The surface this antibody Fv covers on its target, a Cro/CI family transcriptional regulator from Betaproteobacteria, takes in the N-terminus and first helix, several nearby loops and an acidic C-terminal tail.

Target sequence: MNLQEYLNSKGRGSTTALAKSIGAHVPDVSRWAEGKRPCPPWRCLKIEKYTNGVVSRKDLRPFDYKKHWPELEDAHDDN

Starting Fv: VH: QVQLQESGPGLVKPSQTLSLTCSFSGFSFSSGRVGIGWIRQPSGKGLEWLAYIHSKGYIGYNPSLKSRLTISKDTSKNQVSLKITSVTAADTAVYFCARKRSRYADYWGQGTLVTVSS VL: DIQMTQSTSSLSASVGDRVTITCRASQRITRYLAWYQQKPGKAVKLLIYYASKLKSGVPSRFSGSGSGTDYTLTISSLQQEDFATYFCQQGLQSLGTFGQGTKLEIK

In silico complex, binder last:
């Protein structure tokens, strides 16, 4: 699930709650969700944990996640 | 093998509620990072996402149609259902169910035609 | 909403031709773009995701490119089974939105 879909599904205050939980600024979380800026690698695992895996590190950085997390190399399959 | 199949009424009268069911197999919906959703195509026209539901119960609706849409899942039956209230001729379309992985529909059903007519 | 425009609605070509189909977004979509193939009576197929990544099982004659607002699908040597309608979809925001489609027909 992408970050924008997750936050929209959770409803009002969800961006603020996530930002507080991971120690980030609300505007930064909004920009990550809108796809205007990639989520920094050190934030991605915190978001993945906060969402119980619904928004993964691969969802947050689909173009370079292998660079940051080589252990995820095989997870770009259709299943 | 991933498979999805739509089931629908074929014909619906105006003002009634359209009900659609997607039956799927060949993947783990309950453990997955996927959703099941609905896309429609009016005759000779483009495709439009309607709604999707994630295995964990998170829902996305098309904002222009949100007040008329209800999506639900029955994980024990491997089914996802969509209801569209107060239908008009503008709701006549082929309706597809699809698996949504992250940002894209990676597997689709063959589609089912629904005609709204008196 | 991000609008996706496929300026060509219909394209005629012959088997063996190199075919390029274009798609333009109303704003930057940072390579969150997919291409789909639709044939009558058959399930729609995902061909390309993230602008240039080929889905497993899709022939290598299909390729995608582009960035920002302008994206292309290329078929390097058209085969008889490639006559179909092709749609792009932005995957950046909301549920995503589709282009109007480009129908590829036999010349």
């Amino acid at each position: 699930m992408n970050l924008q879909e997750y936050l929209n599904s959770k409803g009002r205050g969800s961006t603020t709650a996530l930002a507080k939980s991971i120690g980030a600024h609300v505007p930064d979380v909004s920009r990550w969700a809108e796809g205007k800026r990639p989520c920094p690698p050190w934030r991605c695992l915190k978001i993945e944990k906060y969402t119980n895996g619904v928004v993964s590190r691969k969802d947050l950085r689909p173009f370079d996640y292998k660079k940051h997390w080589p252990e995820l190399e095989d997870a770009h399959d259709d299943n | 093998q991933v498979q999805l199949q739509e089931s629908g009424p074929g014909l619906v009268k105006p003002s009634q509620t359209l009900s659609l069911t997607c039956s799927f197999s060949g993947f783990s919906f309950s453990s997955g990072r996927v959703g099941i959703g609905w896309i429609r195509q009016p005759s000779g026209k483009g495709l439009e996402w309607l709604a999707y539901i994630h295995s964990k119960g998170y829902i996305g609706y098309n904002p222009s149609l949100k007040s008329r849409l209800t999506i639900s899942k029955d994980t024990s039956k491997n089914q996802v259902s969509l209801k569209i209230t107060s239908v008009t001729a503008a709701d006549t379309a082929v309706y597809f169910c699809a698996r949504k992985r992250s940002r894209y529909a990676d597997y689709w059903g063959q589609g089912t035609l629904v005609t709204v007519s008196s | 909403d991000i609008q996706m425009t496929q300026s060509t609605s219909s394209l005629s070509a012959s088997v063996g031709d190199r075919v390029t189909i274009t798609c333009r977004a109303s704003q930057r979509i940072t390579r969150y773009l997919a291409w789909y193939q639709q044939k009558p009576g058959k399930a729609v197929k995902l061909l390309i995701y993230y602008a240039s990544k080929l889905k497993s099982g899709v022939p290598s004659r299909f390729s995608g490119s582009g960035s920002g607002t302008d994206y292309t699908l290329t078929i390097s040597s058209l085969q008889q089974e490639d006559f179909a309608t092709y749609f792009c979809q932005q995957g950046l925001q909301s549920l995503g939105t589709f282009g109007q489609g480009t129908k590829l027909e036999i010349k």

All structures and outcomes here are computed rather than measured, and may not reflect real binding. Binder residues are marked HC (heavy chain) or LC (light chain), and unmarked residues belong to the target. Numbering is sequential along each chain. Each candidate is built on the best design so far, called the working design.

The first candidate is HC Tyr58Phe/HC Arg101Leu/LC Ser94Thr. HC Tyr58, in CDR-H2, lies against Met1, Tyr6, Ser9, Lys10 and Val54. HC Arg101, in CDR-H3, hydrogen-bonds to the tail's backbone, and the backbone of LC Ser94, in CDR-L3, bonds to Gln4. Together, the changes leave predicted binding about the same and are dropped. The phenylalanine covers Met1, Glu5 and Ser9, the leucine grazes the tail, and the threonine meets Glu5, so losses and gains may cancel.

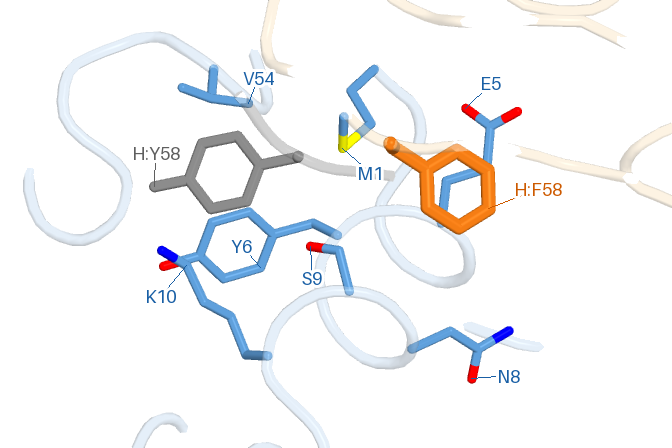
HC Tyr58Phe near Met1, Glu5 and Ser9, with the old side chain gray, the new one orange and target residues blue. Dashes in these pictures mark polar contacts in a single prediction; the discussion ignores those that don't recur across predictions.

HC Tyr58Arg/HC Arg101Tyr/LC Tyr49Phe revisits both heavy-chain sites and adds a framework position with no steady contact. Its predicted binding is judged far worse, and the complex cannot be modelled reliably. Placing a charge beside nonpolar Met1 and Val54 may be costly, but no change is isolated.

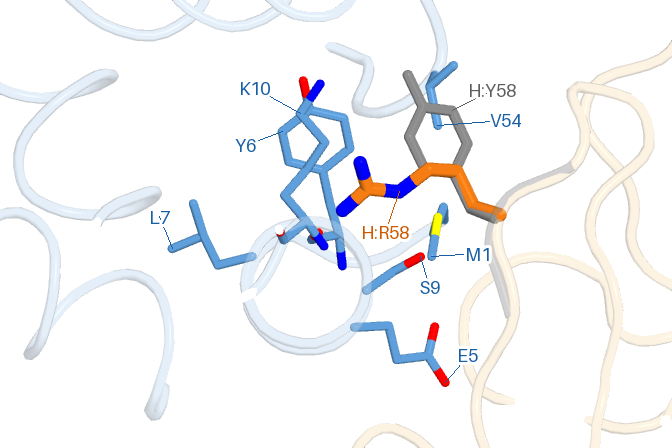
HC Tyr58Arg, overlaid on the earlier pose, near Met1, Tyr6 and Val54.

LC Ser94Leu alters only the residue whose backbone bonds to Gln4. It is expected to weaken the complex greatly. No dependable pose emerges, but since threonine was tolerated, leucine may simply be too large here.

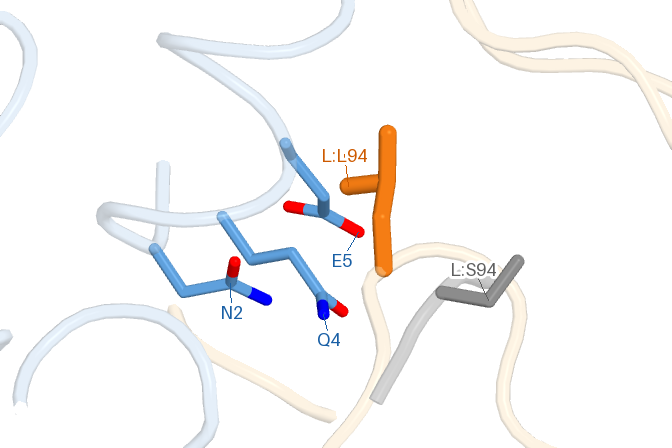
LC Ser94Leu, overlaid on the earlier pose, near Asn2, Gln4 and Glu5.

HC Lys56Arg/HC Tyr107Glu replaces a CDR-H2 lysine resting on Val54 and a CDR-H3 tyrosine grazing Asp78. Its computed affinity comes out far behind, and its placement is uncertain. The acidic tail could repel the glutamate, though the arginine may also contribute.

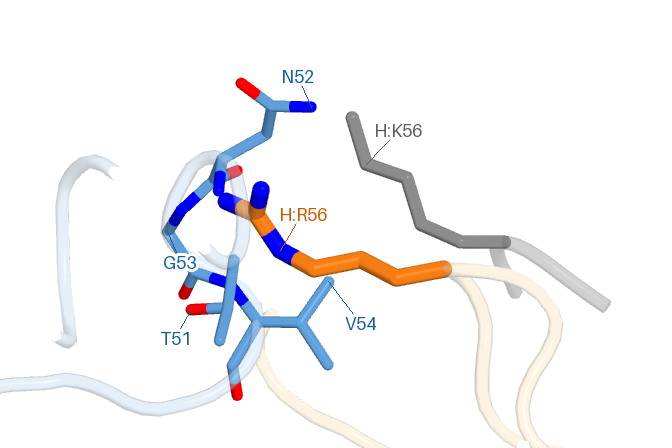
HC Lys56Arg, overlaid on the earlier pose, near Asn52, Gly53 and Val54.

HC Lys100Arg changes the CDR-H3 residue that forms a salt bridge with Glu5. It is predicted to make a better binder and becomes the working design. The bridge persists, and arginine's guanidinium group, which can engage both carboxylate oxygens, may give it better geometry.

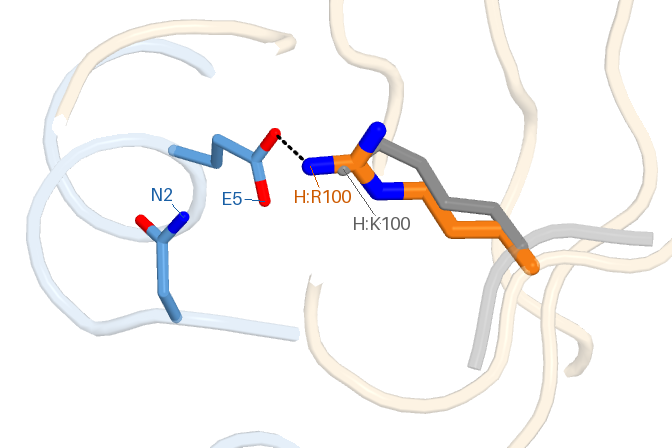
HC Lys100Arg beside Asn2 and Glu5.

LC Gln93Arg replaces a CDR-L3 glutamine bonded to the backbone of Glu34. The change hardly alters predicted binding and is not kept. Arginine makes the same hydrogen bond, suggesting that either donor serves.

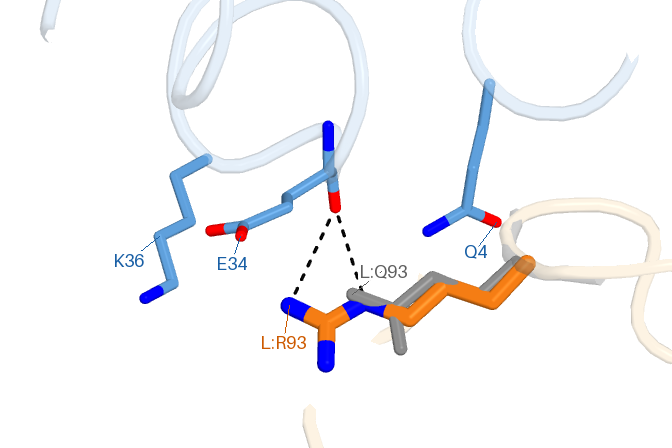
LC Gln93Arg beside Gln4, Glu34 and Lys36.

LC Arg31Val/LC Gln93Ser shortens that glutamine and a CDR-L1 arginine lying against Phe63. Modelled binding is judged far worse, with no trustworthy pose. Serine may fall short of Glu34, but its effect cannot be separated from the valine's.

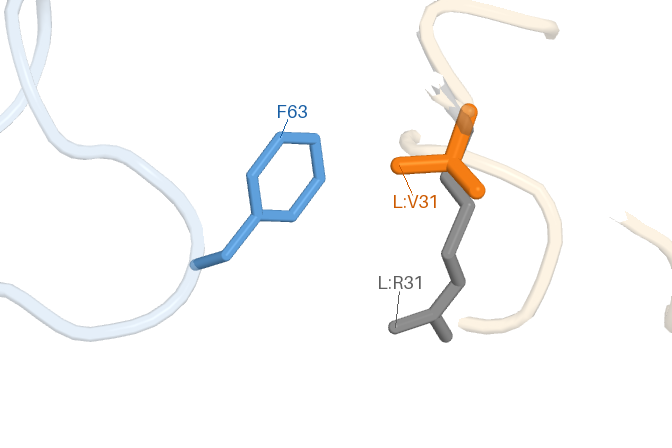
LC Arg31Val beside Phe63.

HC His54Met/LC Gln93Tyr changes the same glutamine along with a CDR-H2 histidine that touches Val54. The pair is expected to weaken the complex severely. The resulting structure is too uncertain to show why.

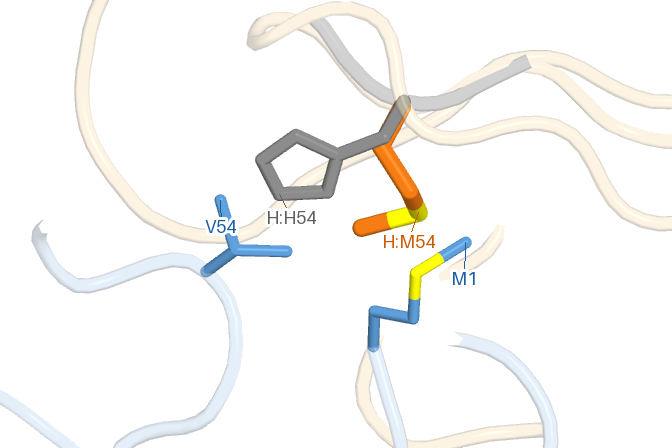
HC His54Met, overlaid on the earlier pose, near Met1 and Val54.

LC Tyr50Arg removes a CDR-L2 ring that rests on Pro62 and Phe63. Predicted affinity falls far behind the working design's. Arginine still touches both and bonds to the Pro62 backbone, while LC Ser94 gains a hydrogen bond to Asn2 and HC Ser102 loses one to Asp59. Proline and phenylalanine pair well with aromatic rings, and the new polar contacts probably cannot replace that fit.

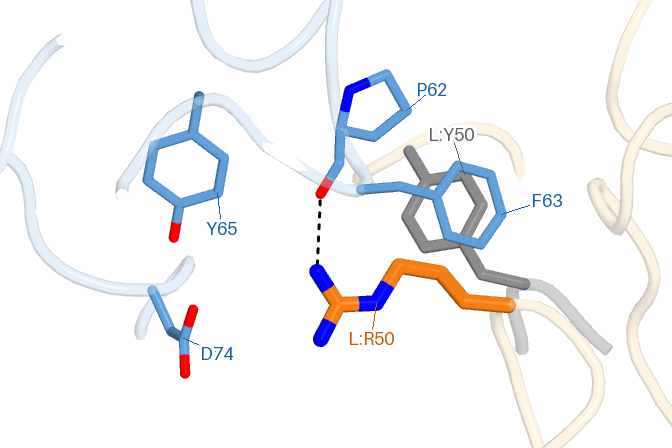
LC Tyr50Arg beside Pro62 and Phe63.

HC Gly35Glu/HC Gly60Leu adds side chains at a CDR-H1 site with no steady contact and a CDR-H2 site that just reaches Met1. The result is predicted to be a better binder, and both changes are kept. The glutamate touches Met1 and bonds to its backbone, the leucine covers Met1 and Glu5, and LC Ser94 now meets Glu5. Filling space around the N-terminus seems to outweigh lost CDR-H2 contacts, including a bond to Ser9, though neither change is tested alone.

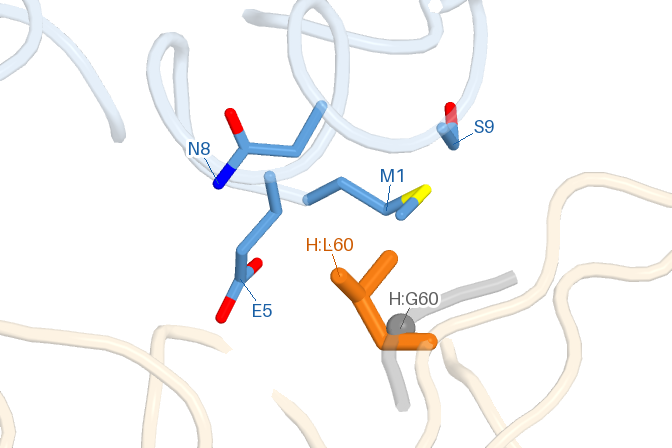
HC Gly60Leu beside Met1, Glu5 and Ser9.

LC Arg31Gly removes the side chain lying against Phe63. Predicted binding is essentially unaltered, and the arginine stays. Glycine only brushes Phe63, so this arginine's contact appears dispensable.

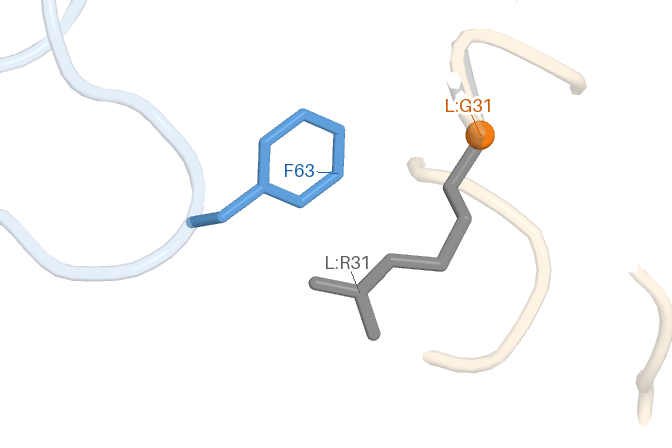
LC Arg31Gly beside Phe63.

HC Arg103Tyr replaces a CDR-H3 arginine that leans on Asn2. Its computed binding is judged worse. Tyrosine finds no lasting contact, and other heavy-chain contacts with Met1, Glu5 and Asn79 disappear, which may explain the decline.

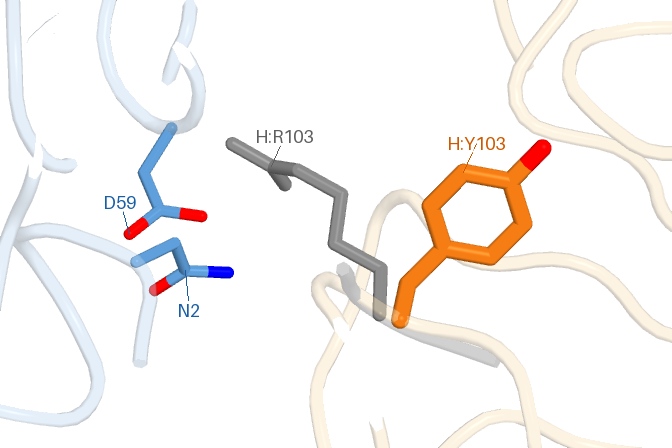
HC Arg103Tyr near Asn2 and Asp59.

HC Lys56His changes a lysine that now bonds to the backbone of Asn52. It is expected to weaken the complex. Histidine only skims Asn52 and Val54, probably lacking the reach to keep that bond.

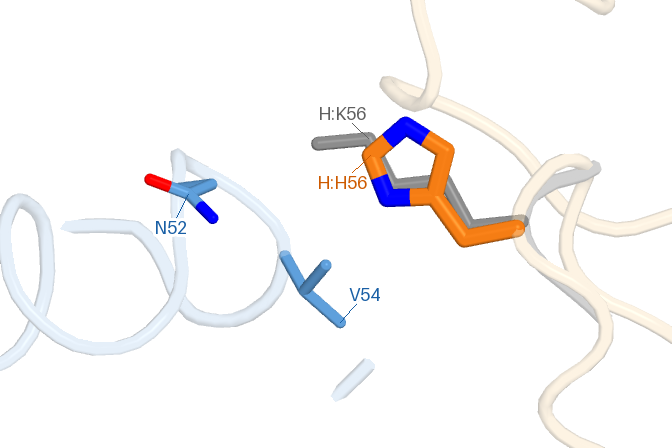
HC Lys56His beside Asn52 and Val54.

HC Arg33Asn replaces a CDR-H1 arginine whose salt bridge, initially with Asp59, is now with Asp78. Its predicted affinity comes out ahead, and the change is carried forward. Asparagine sits against Val54 and bonds to the backbone of Gly53 and Val54. At His76, HC Arg101 trades packing for a backbone hydrogen bond, and LC Leu46 makes contact. A short amide matched to the loop may be worth more than a bridge to a potentially mobile tail.

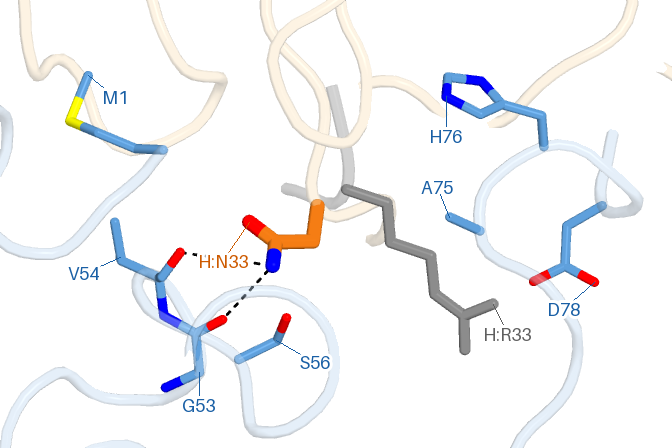
HC Arg33Asn with Gly53, Val54, His76 and Asp78.

HC Arg99Asn makes the same substitution in CDR-H3, where arginine lightly touches Asp78 and Asn79. It is predicted to leave a far poorer binder. Asparagine makes no steady contact, and packing shifts elsewhere. These contacts hardly explain so large a drop, so the arginine may attract the acidic tail or support the loop's shape.

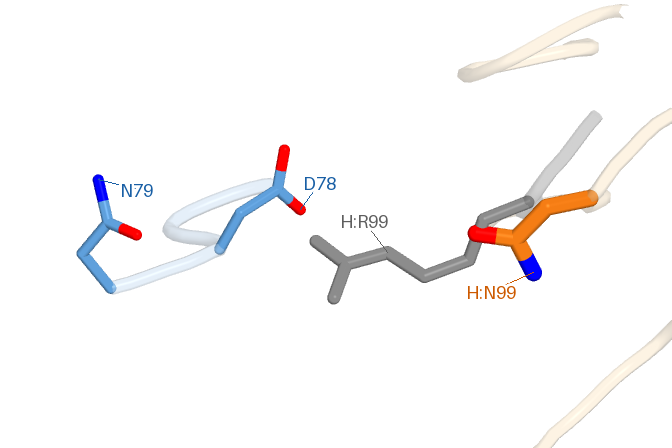
HC Arg99Asn near Asp78 and Asn79.

HC Tyr58Ile/LC Leu92Phe/LC Gln93Arg changes the tyrosine spanning the first helix and Val54, a CDR-L3 leucine grazing Asn2, Gln4, Glu34 and Gly35, and a glutamine now only brushing Gln4. Swapped into the working design, the changes boost predicted binding, and all are kept. Isoleucine covers Met1 and Tyr6, phenylalanine skims Glu34 and Gly35, and arginine lies along Gln4 and Glu34, restoring the bond to the Glu34 backbone. HC Lys56 regains Val54, while HC Glu35 loses its hydrogen bond to Met1. LC Gln93Arg alone was neutral earlier, so no single change can take the credit.

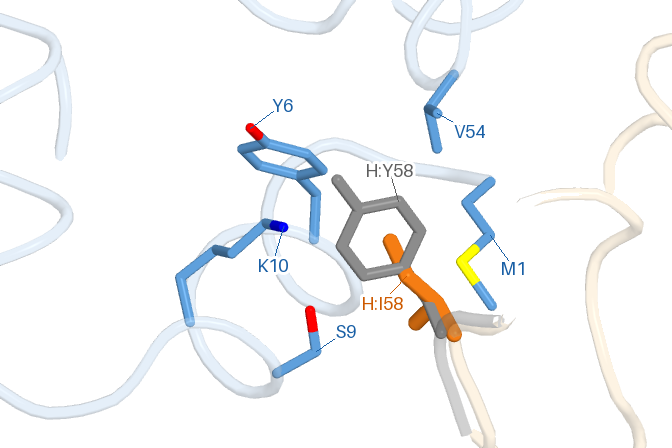
HC Tyr58Ile near Met1, Tyr6 and Val54.

HC Leu60His replaces the leucine covering Met1 and Glu5. Its modelled binding is judged about equivalent, so leucine stays. Histidine keeps both contacts and adds a bond to the Glu5 backbone, suggesting that filling this space matters more than polarity.

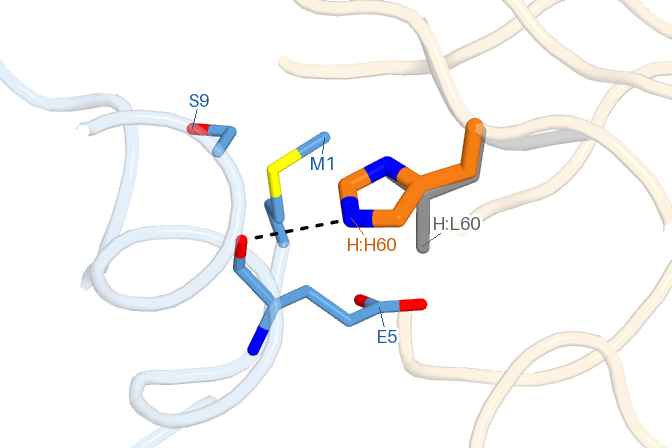
HC Leu60His beside Met1, Glu5 and Ser9.

HC Glu35Asp/HC Ile58Val/HC Arg103Tyr shortens two residues touching Met1, the second also touching Tyr6, and replaces the arginine on Asn2. The set is expected to leave the complex about as strong and is not adopted. Both shorter residues keep their contacts and valine adds Val54, while tyrosine again finds no partner. Because HC Arg103Tyr alone was unfavorable, its companions or the altered background may compensate.

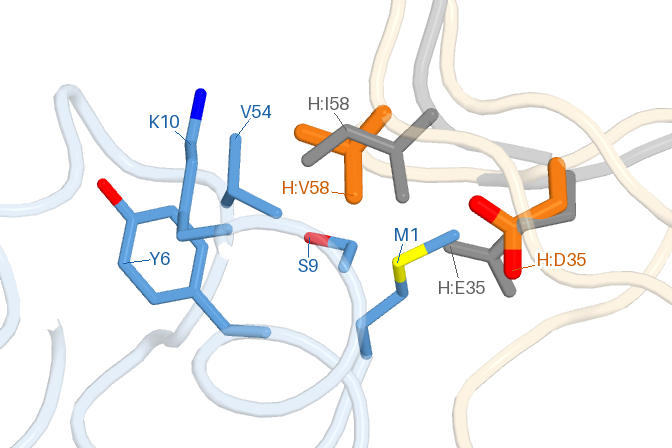
HC Ile58Val/HC Glu35Asp near Met1, Tyr6 and Val54.

The best design overall carries HC Arg33Asn/Gly35Glu/Tyr58Ile/Gly60Leu/Lys100Arg and LC Leu92Phe/Gln93Arg. It is predicted to bind far better than the starting Fv, with a confidently modelled interface.

Final Fv: VH: QVQLQESGPGLVKPSQTLSLTCSFSGFSFSSGNVEIGWIRQPSGKGLEWLAYIHSKGIILYNPSLKSRLTISKDTSKNQVSLKITSVTAADTAVYFCARRRSRYADYWGQGTLVTVSS VL: DIQMTQSTSSLSASVGDRVTITCRASQRITRYLAWYQQKPGKAVKLLIYYASKLKSGVPSRFSGSGSGTDYTLTISSLQQEDFATYFCQQGFRSLGTFGQGTKLEIK

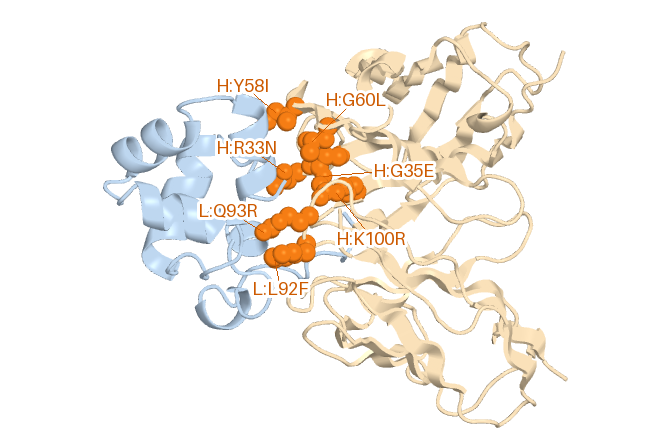
The final complex, with the target pale blue, the binder pale orange and the changed side chains as orange spheres.

Against this target, the predictions favor surrounding Met1 and Glu5 with an acidic side chain at HC 35, a compact nonpolar one at HC 58, leucine or histidine at HC 60, and arginine at HC 100. The backbone from Asn52 to Val54 suits hydrogen-bond donors of matching reach, namely HC Asn33 and HC Lys56. Pro62 and Phe63 favor an aromatic ring at LC 50, alongside LC Tyr32, and the Glu34 backbone accepts glutamine or arginine at LC 93. The tail favors keeping HC Arg99, which forms a salt bridge with Asp78 in the final model.

The predictions argue against leucine in place of a small residue at LC 94, arginine at LC 50, histidine at HC 56, asparagine at HC 99, and tyrosine at HC 103 as a lone change. Arginine at HC 58 and glutamate at HC 107 are also suspect, although each appears only in combination with other changes.